The target is a YaeQ family protein from Pseudoalteromonas, and the sequence used may be a single domain of it: MAKPFVFKARLNVADLYHHANHQEVFTTALQKAETLEHFVLKLLGYCALSYEQSAHMNNMAEKQKPDVWLEDEQGYITVALYACPLELEEIVRFSKQFQKLVLLIKEDPEWFEAVKERLSYVENLSIFELESDFVNSLSSALSRSLHWDIVIEQNQISVSDKFEYYETHASKLI

The starting binder is a 77-residue minibinder: SDLDEFLTEEEIAGLSEEEKEELEEEKKEAIEWAKEMFKEVREALKENPDDEQARQMRRFLFRQIEQLGVDLDEVLQ

This is the structural model for those sequences.
């Protein structure tokens, strides 16, 4: 049984929305059955929440933990982020479990149209959508050693790696 | 910068024996992972040739093998 693939990440985050700049240096494993798209969205979600020192990223496929989360001083999860569309039942269950629920997804208009009327009753939910070309390009450009310069703005995320520059509008659907 | 990507012969010569052993072990682990993932990707593409996630993983695996300097034939069987 092969050990999981490990990325070595150096992420320079310029969070212009929260007025926070910082560097994140860590290793993280690609989980069993995790797609590159999910991995990219999880990293971006982590960068977007890392203006808080309490930000955590799920490296071990812990079933009881979100993909990314923030904690209060007592260790309770205050913000839970999932880097994928969820089934309606999961959204409802997690919205009751966590103080704030965030979905960060690639464009999926068929999924959103199917669920949006049912989600209007979930008061603590936010859904952010990133453009398909951006997510696909970053997923295709991943390397074992990641060097991202990330700029987070109110309605835009941009990433520079060693070779290319990528940018997306970040749309709040809910 | 990526240390694995930028290690020259001079930088490798400067590594301790322990560091050299760790680098070789990391390389072996990556090769074994790649072999397993190619099998999974091949099966996924047999089931659905239009599986974009599997195609993306296949391209990623090829790039990782190239960056490791490993003979692609050893991985693909």
């Amino acid at each position: 049984m092969a050990k999981p693939f490990v990325f070595k990440a150096r992420l320079n985050v310029a969070d212009l929305y929260h007025h926070a700049n910082h560097q994140e240096v860590f290793t993280t494993a690609l989980q069993k059955a995790e797609t590159l798209e999910h991995f990219v969205l999880k990293l971006l979600g982590y960068c977007a929440l890392s203006y808080e020192q309490s930000a955590h990223m799920n490296n071990m496929a812990e079933k009881q933990k979100p993909d990314v989360w923030l904690e209060d001083e007592q260790g309770y999860i205050t913000v839970a982020l999932y880097a994928c569309p969820l089934e309606l039942e999961e959204i409802v269950r997690f919205s009751k479990q966590f103080q704030k629920l965030v979905l960060l997804i690639k464009e999926d208009p068929e999924w959103f149209e199917a669920v949006k009327e049912r989600l209007s009753y979930v008061e603590n939910l936010s859904i952010f959508e990133l453009e398909s070309d951006f997510v696909n390009s970053l997923s295709s450009a991943l390397s074992r050693s990641l060097h991202w310069d990330i700029v987070i703005e109110q309605n835009q995320i941009s990433v520079s790696d060693k070779f290319e520059y990528y940018e997306t509008h970040a749309s709040k659907l809910i | 910068s990526d240390l694995d990507e930028f290690l020259t012969e001079e930088e490798i010569a400067g590594l301790s024996e322990e560091e050299k052993e760790e680098l070789e072990e990391e390389k072996k682990e990556a090769i074994e992972w790649a072999k397993e993932m190619f099998k999974e990707v091949r099966e996924a593409l047999k089931e659905n040739p239009d599986d974009e996630q599997a195609r993306q993983m296949r391209r990623f695996l090829f790039r990782q093998i190239e960056q490791l300097g490993v003979d692609l034939d050893e991985v693909l069987q």

Every structure and every outcome described here was computed; nothing was measured in a laboratory.

The first step made one mutation, Asp2Ala, in the binder's N-terminal loop. In the parent, Asp2 only grazed His147 of the target. The mutation is predicted to be tolerated, with affinity essentially unchanged, and the parent was kept. Ala2 had no steady contact with the target. An acidic side chain with so little to hold was probably contributing little, so trimming it cost little.

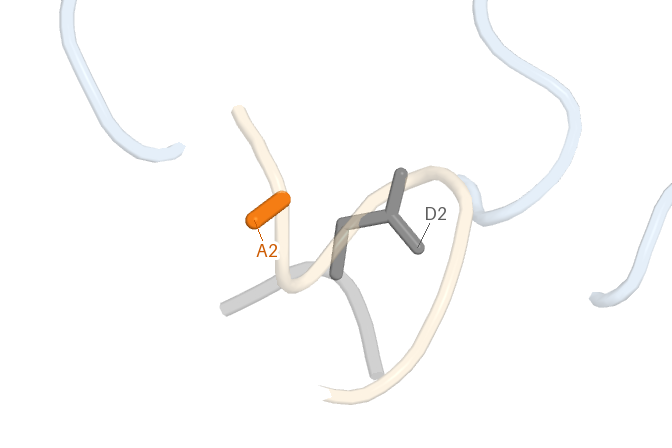
Close-up of Asp2Ala, with the old side chain in gray and the new one in orange; no target residue (these would be blue) lies close enough to be drawn. Only one of the repeated predictions is pictured each time, with dashes for its possible hydrogen bonds; only those that persist from model to model count as bonds in the text.

The next step combined Ser1Val, Glu5Arg, Glu29Asp and Phe60Tyr. Ser1 and Glu5, in the loop, had no steady contact. Glu29, on helix 2, packed against the target's Lys3 and formed a salt bridge with it, while Phe60, on helix 3, sat among Phe5, Phe7, Leu36 and Leu142. Together the four came out far behind in the prediction, and the parent stayed. The model gave no trustworthy placement for this variant, so its new contacts cannot be read. One possible reason is that Tyr60 brought a polar hydroxyl to a greasy pocket, but nothing here separates it from the other three.

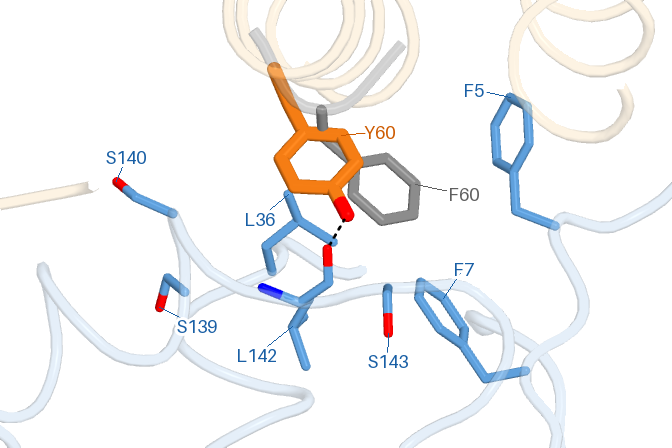
Close-up of Phe60Tyr, with the target's Phe5, Phe7, Leu36 and Leu142 among the residues drawn.

Two helix 3 mutations followed, Gln53Thr and Arg59Ile. Gln53 packed on Thr35 and hydrogen-bonded to Glu37; Arg59 merely brushed Ser140. Predicted affinity rose, and both mutations were carried forward. Thr53 kept the packing on Thr35 but lost the hydrogen bond, while Ile59 now packed on Ser140. Nearby, Gln64 gained a hydrogen bond to the backbone of Leu142 as Arg63 lost its own. The firmer packing of Ile59 may explain the gain, though the pair was never separated.

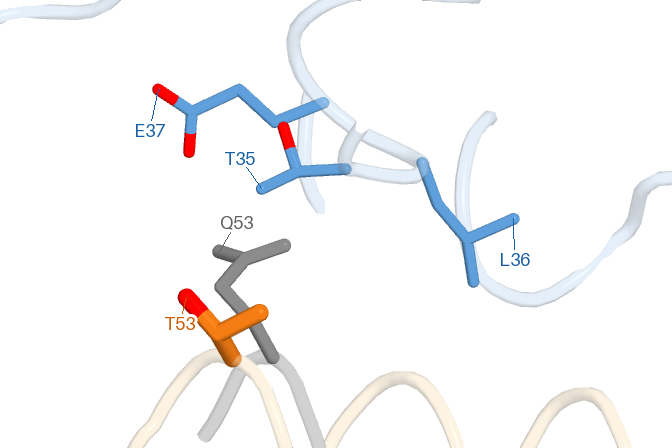
Close-up of Gln53Thr, with the target's Thr35, Leu36 and Glu37.

On this new parent, the next step tried Asp4Ser, Gln56Glu, Phe60Ile and Leu68Phe. Asp4 had no steady contact. Gln56 hydrogen-bonded to the backbone of Asn136 and packed on Ser139, Phe60 filled its pocket of Phe5, Phe7, Leu36 and Leu142, and Leu68, further along helix 3, lay against Arg144. The set is predicted to be severely damaging, and the parent was retained. Again no reliable pose emerged. Glu56 would have put a negative charge near the target's own Glu37, a plausible source of repulsion, but the blame cannot be assigned among the four.

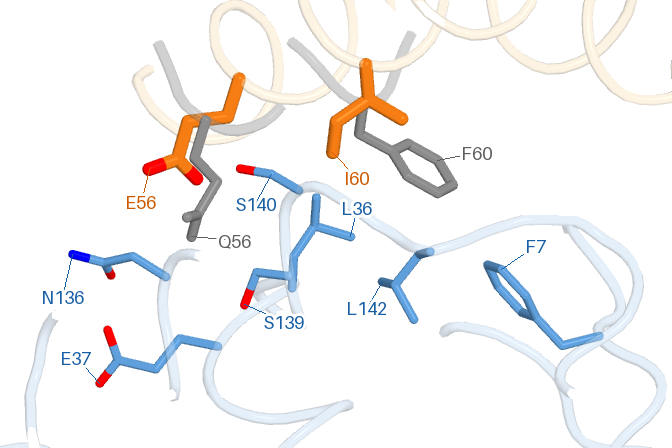
Close-up of Phe60Ile and Gln56Glu, with the target's Phe7, Leu36, Glu37, Asn136 and Ser139 among the residues drawn.

Position 56 was then tested alone, with Gln56Asn. The parent's Gln56 still hydrogen-bonded to the backbone of Asn136 and packed on Ser139. This mutation is predicted to be advantageous, and it became part of the parent. Asn56 hydrogen-bonded to both Glu37 and Asn136 and packed on both as well as on Ser139, while Thr53 also came to rest on Glu37. A shorter, neutral amide seems to suit this polar patch.

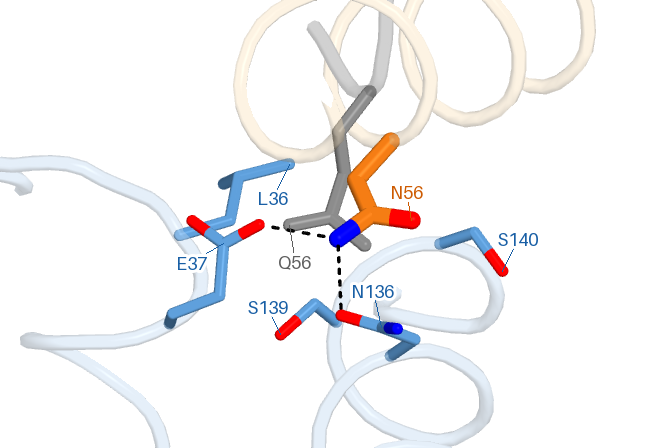
Close-up of Gln56Asn, with the target's Leu36, Glu37, Asn136, Ser139 and Ser140.

Glu26Leu, on helix 2, came next. Glu26 formed a salt bridge with the target's Lys8. The prediction showed a loss, and Glu26 stayed. Leu26 only grazed Arg144, and Trp33 no longer packed on Pro4. The likeliest reason is simple: leucine has no charge to offer a lysine.

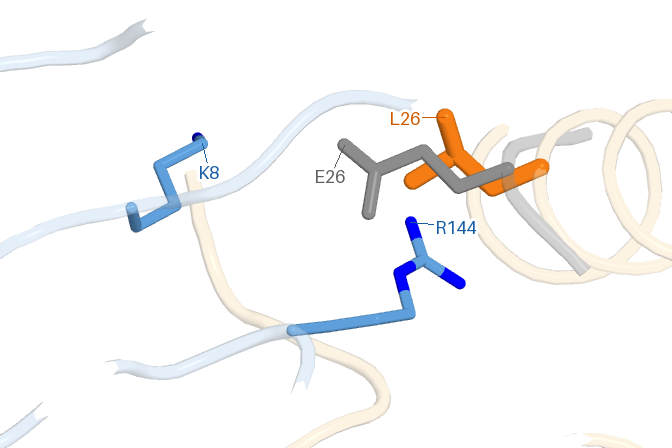
Close-up of Glu26Leu, with the target's Lys8 and Arg144.

The following step paired Asp4Met with Trp33Phe. Asp4 lightly touched Ser145 and Lys162, and Trp33, on helix 2, packed on Pro4, Phe5 and Leu30. Predicted affinity hardly moved, so the parent was unchanged. Met4 had no steady contact, and Phe33 kept only Phe5. The smaller ring still offered an aromatic face to Phe5, which may be why so little was lost.

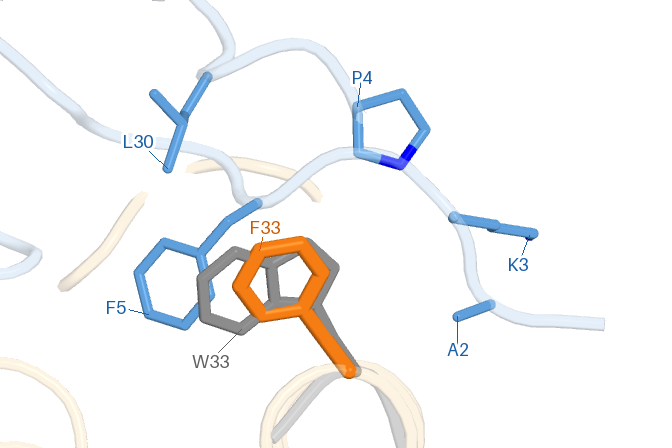
Close-up of Trp33Phe, with the target's Ala2, Lys3, Pro4, Phe5 and Leu30.

Met57Leu and Arg63Thr, both on helix 3, were tried together. Met57 packed on Leu36; Arg63 hydrogen-bonded to the backbone of Ser140 and packed on Ala141. The pair is predicted to diminish binding greatly, and neither was kept. With no dependable pose, the new contacts are unknown. Threonine is much shorter than arginine and may not reach Ser140, but Met57Leu could share the blame.

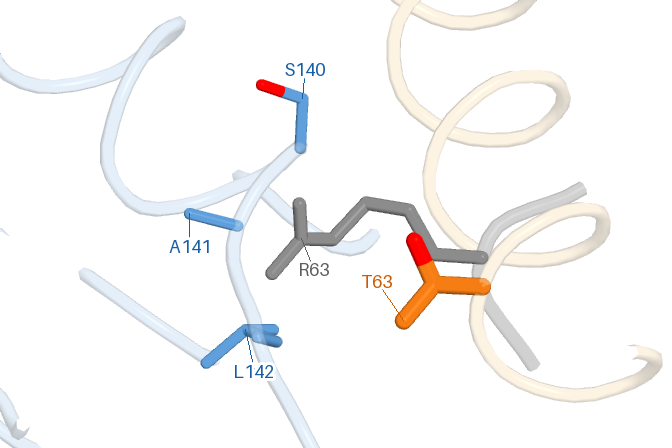
Close-up of Arg63Thr, with the target's Ser140, Ala141 and Leu142.

Four mutations then arrived at once: Ala30Leu and Trp33Phe on helix 2, and Glu52Asp and Gln64Asn on helix 3. Ala30 barely met Phe5 and Arg144, while Trp33 packed on Pro4, Phe5 and Leu30. Glu52 had a salt bridge with Lys106, and Gln64 packed on Phe5 and hydrogen-bonded to the backbone of Leu142. The combination came out ahead in the prediction, and all four were carried forward. Leu30 now packed on Phe5 beside Phe33, which held Phe5 and Leu30 of the target. Asp52 kept its salt bridge and added packing and a hydrogen bond to Asn136. Asn64 kept its hydrogen bond but packed on Ser143 instead of Phe5. Elsewhere, Glu5 packed on Lys162 and Thr53 regained a hydrogen bond to Glu37. Extra greasy surface against Phe5 may have helped, though no single mutation can be credited.

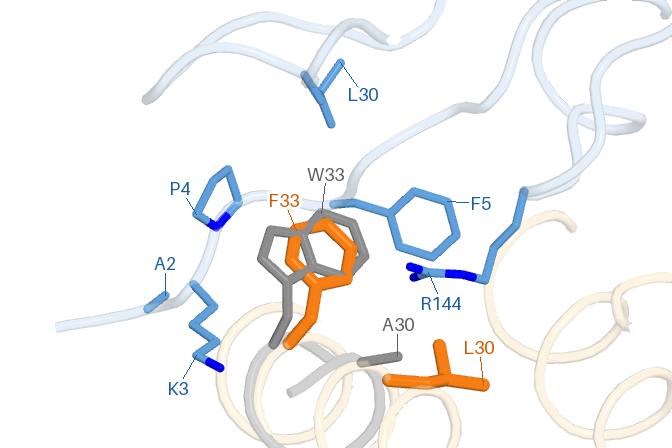
Close-up of Trp33Phe and Ala30Leu, with the target's Lys3, Pro4, Phe5, Leu30 and Arg144 among the residues drawn.

From this parent, Glu5Ala removed a loop side chain that packed on Lys162 and formed a salt bridge with it. The change is predicted to be tolerated, with no clear gain, and Glu5 remained. Ala5 only skimmed Ser145 and Lys162. By inference, this salt bridge was worth little overall.

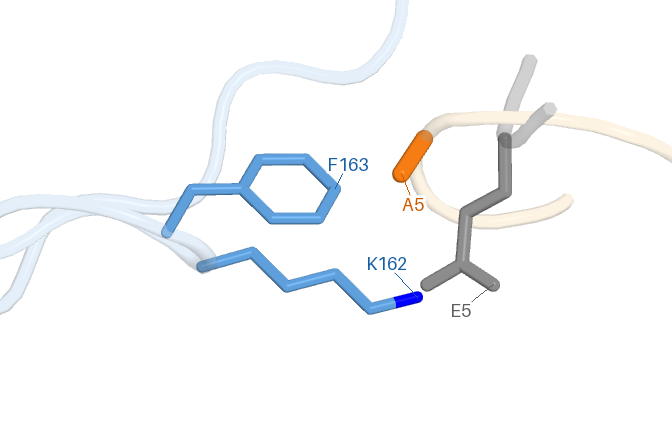
Close-up of Glu5Ala, with the target's Lys162 and Phe163.

The next step joined Glu29Asp, Phe33Tyr, Glu36Arg and Ile59Val. Glu29 packed on Lys3 and formed salt bridges with Lys3 and Arg144; Phe33 packed on Phe5 and Leu30; Glu36 touched Met1 and Ala2 only lightly; Ile59 packed on Ser140. Predicted affinity was about level with the parent, which was kept. Asp29 held on to Lys3 but not Arg144, Tyr33 kept Phe5 but not Leu30, Arg36 stayed peripheral, and Val59 still packed on Ser140. Leu68 gained packing on Arg144, whereas Glu26 lost its salt bridge with Lys8. Most replacements preserved the character of the original, which may account for the small net effect.

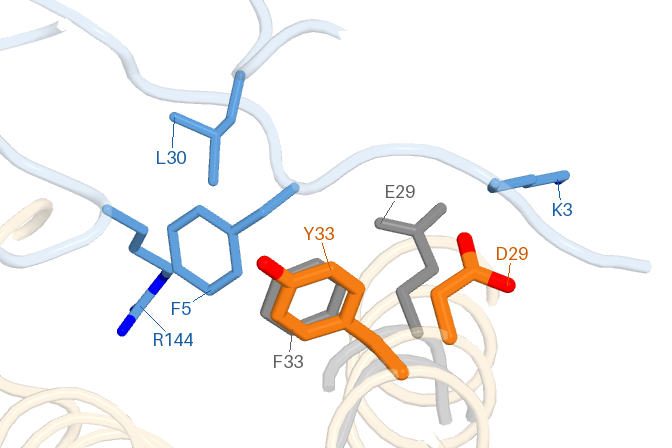
Close-up of Phe33Tyr and Glu29Asp, with the target's Lys3, Phe5, Leu30 and Arg144.

Leu23Tyr altered a helix 2 residue with no steady target contact. Even so, predicted affinity fell, and Leu23 was retained. Tyr23 made no steady contact either, but three contacts elsewhere disappeared: Glu5 packing on Lys162, the Glu26 salt bridge with Lys8, and the Thr53 hydrogen bond to Glu37. The effect must be indirect; perhaps the bulkier ring disturbed the binder itself, but the contacts do not prove it.

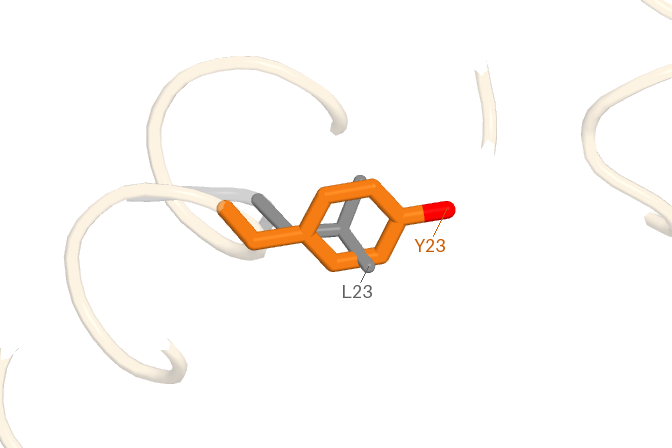
Close-up of Leu23Tyr, with the old binder laid onto the new pose; no target residue lies close enough to be drawn.

Next came Glu5Tyr, Glu25Pro, Thr53Ile and Ile59Val. Glu5 packed on and formed a salt bridge with Lys162, Glu25 grazed Lys3 from helix 2, Thr53 packed on Thr35 and hydrogen-bonded to Glu37, and Ile59 packed on Ser140. A large predicted loss followed, and the parent stood. Tyr5 moved to Ser145, Pro25 had no steady contact, Ile53 kept Thr35 without the hydrogen bond, and Val59 still met Ser140. Glu29 stopped packing on Lys3, and Asp52 lost its salt bridge with Lys106. Proline commonly disrupts helices, so Pro25 is a reasonable suspect, though not an isolated one.

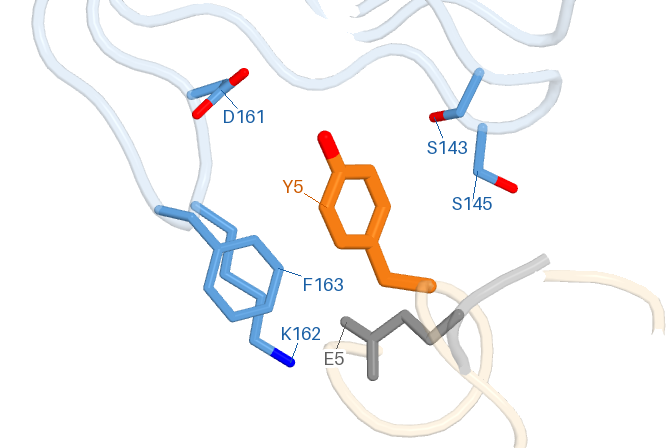
Close-up of Glu5Tyr, with the target's Ser143, Ser145, Asp161, Lys162 and Phe163.

Asp4Met was then tried by itself. In this parent, Asp4 packed on Arg144 and Ser145 and formed a salt bridge with Arg144. The prediction was nearly indifferent, and Asp4 stayed. Met4 made no steady contact, so the lost salt bridge apparently carried little net weight.

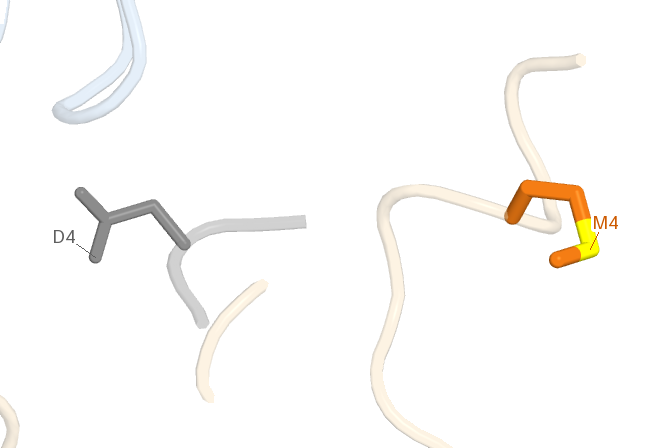
Close-up of Asp4Met, with the old binder laid onto the new pose; no target residue lies close enough to be drawn.

Asp4Gly was next combined with Ile59Lys. Asp4 had the same contacts with Arg144 and Ser145, and Ile59 packed on Ser140. Once more, predicted affinity was practically unchanged, and the parent was kept. Gly4 touched nothing steadily, while Lys59 still packed on Ser140. Glu5 lost its packing on Lys162, and Glu26 its salt bridge with Lys8. Lysine's long carbon chain may be enough to cover Ser140.

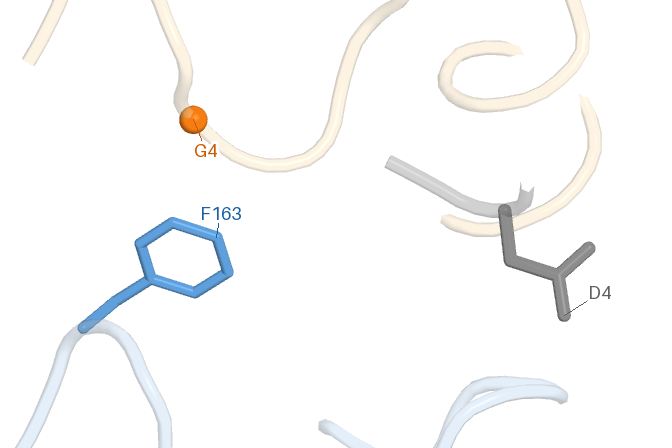
Close-up of Asp4Gly, with the old binder laid onto the new pose and the target's Phe163 drawn.

Another step put four mutations on helix 3: Thr53Ile, Met57Gln, Arg63Gly and Gln67Met. Thr53 packed on Thr35 and hydrogen-bonded to Glu37, Met57 packed on Leu36, Arg63 packed on Ala141, and Gln67 scarcely reached Ser143. The group is predicted to be strongly damaging, and none was adopted. No trustworthy pose was available. Gln57 would have set a polar group against Leu36, one likely problem among several that remain entangled.

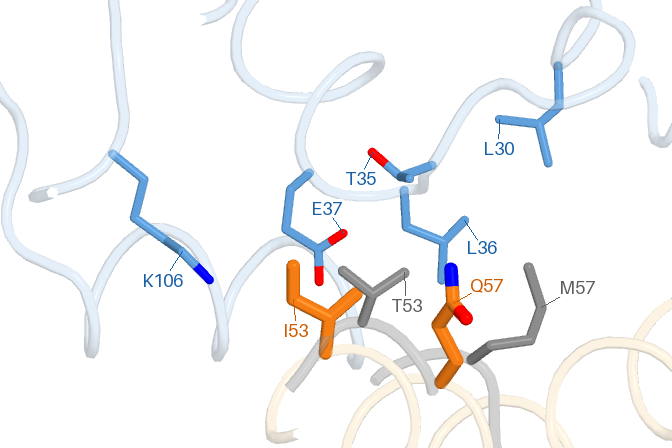
Close-up of Thr53Ile and Met57Gln, with the variant laid onto the earlier design's pose and the target's Leu30, Thr35, Leu36, Glu37 and Lys106 drawn.

The best design overall was therefore the last parent, carrying Ala30Leu, Trp33Phe, Glu52Asp, Gln53Thr, Gln56Asn, Arg59Ile and Gln64Asn, with a large predicted gain over the start: SDLDEFLTEEEIAGLSEEEKEELEEEKKELIEFAKEMFKEVREALKENPDDDTARNMRIFLFRNIEQLGVDLDEVLQ

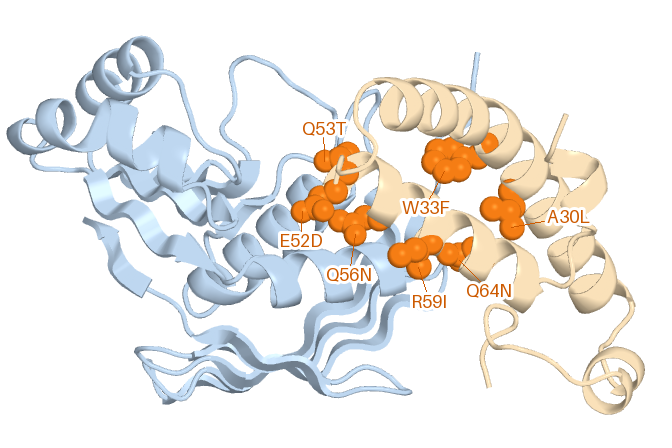
The whole final complex, with the target in pale blue, the binder in pale orange and the side chains that differ from the start as orange spheres.

Taken together, the predictions favor a binder that offers this target a greasy center with polar and charged surroundings. On helix 3, Phe60 fills the pocket of Phe5, Phe7, Leu36 and Leu142, and Met57 covers Leu36; every set that changed either one fared far worse, though always in company. On helix 2, leucine at 30 and an aromatic residue at 33 suit Phe5. Position 56 wants a small neutral amide facing Glu37 and Asn136, the clearest single gain. Position 53 appears to favor threonine, since both sets with isoleucine there did badly, and Asp52 suits Lys106 and Asn136. Arg63 is best left alone, again with shared evidence. Acidic residues on helix 2 answer Lys3 and Lys8, and Glu26 in particular should not become leucine. Position 59 is more forgiving, and so are loop positions 2, 4 and 5 when trimmed. What to avoid is a greasy replacement for Glu26, a bulkier ring at Leu23 and, more tentatively, proline within helix 2 or added negative charge near Glu37.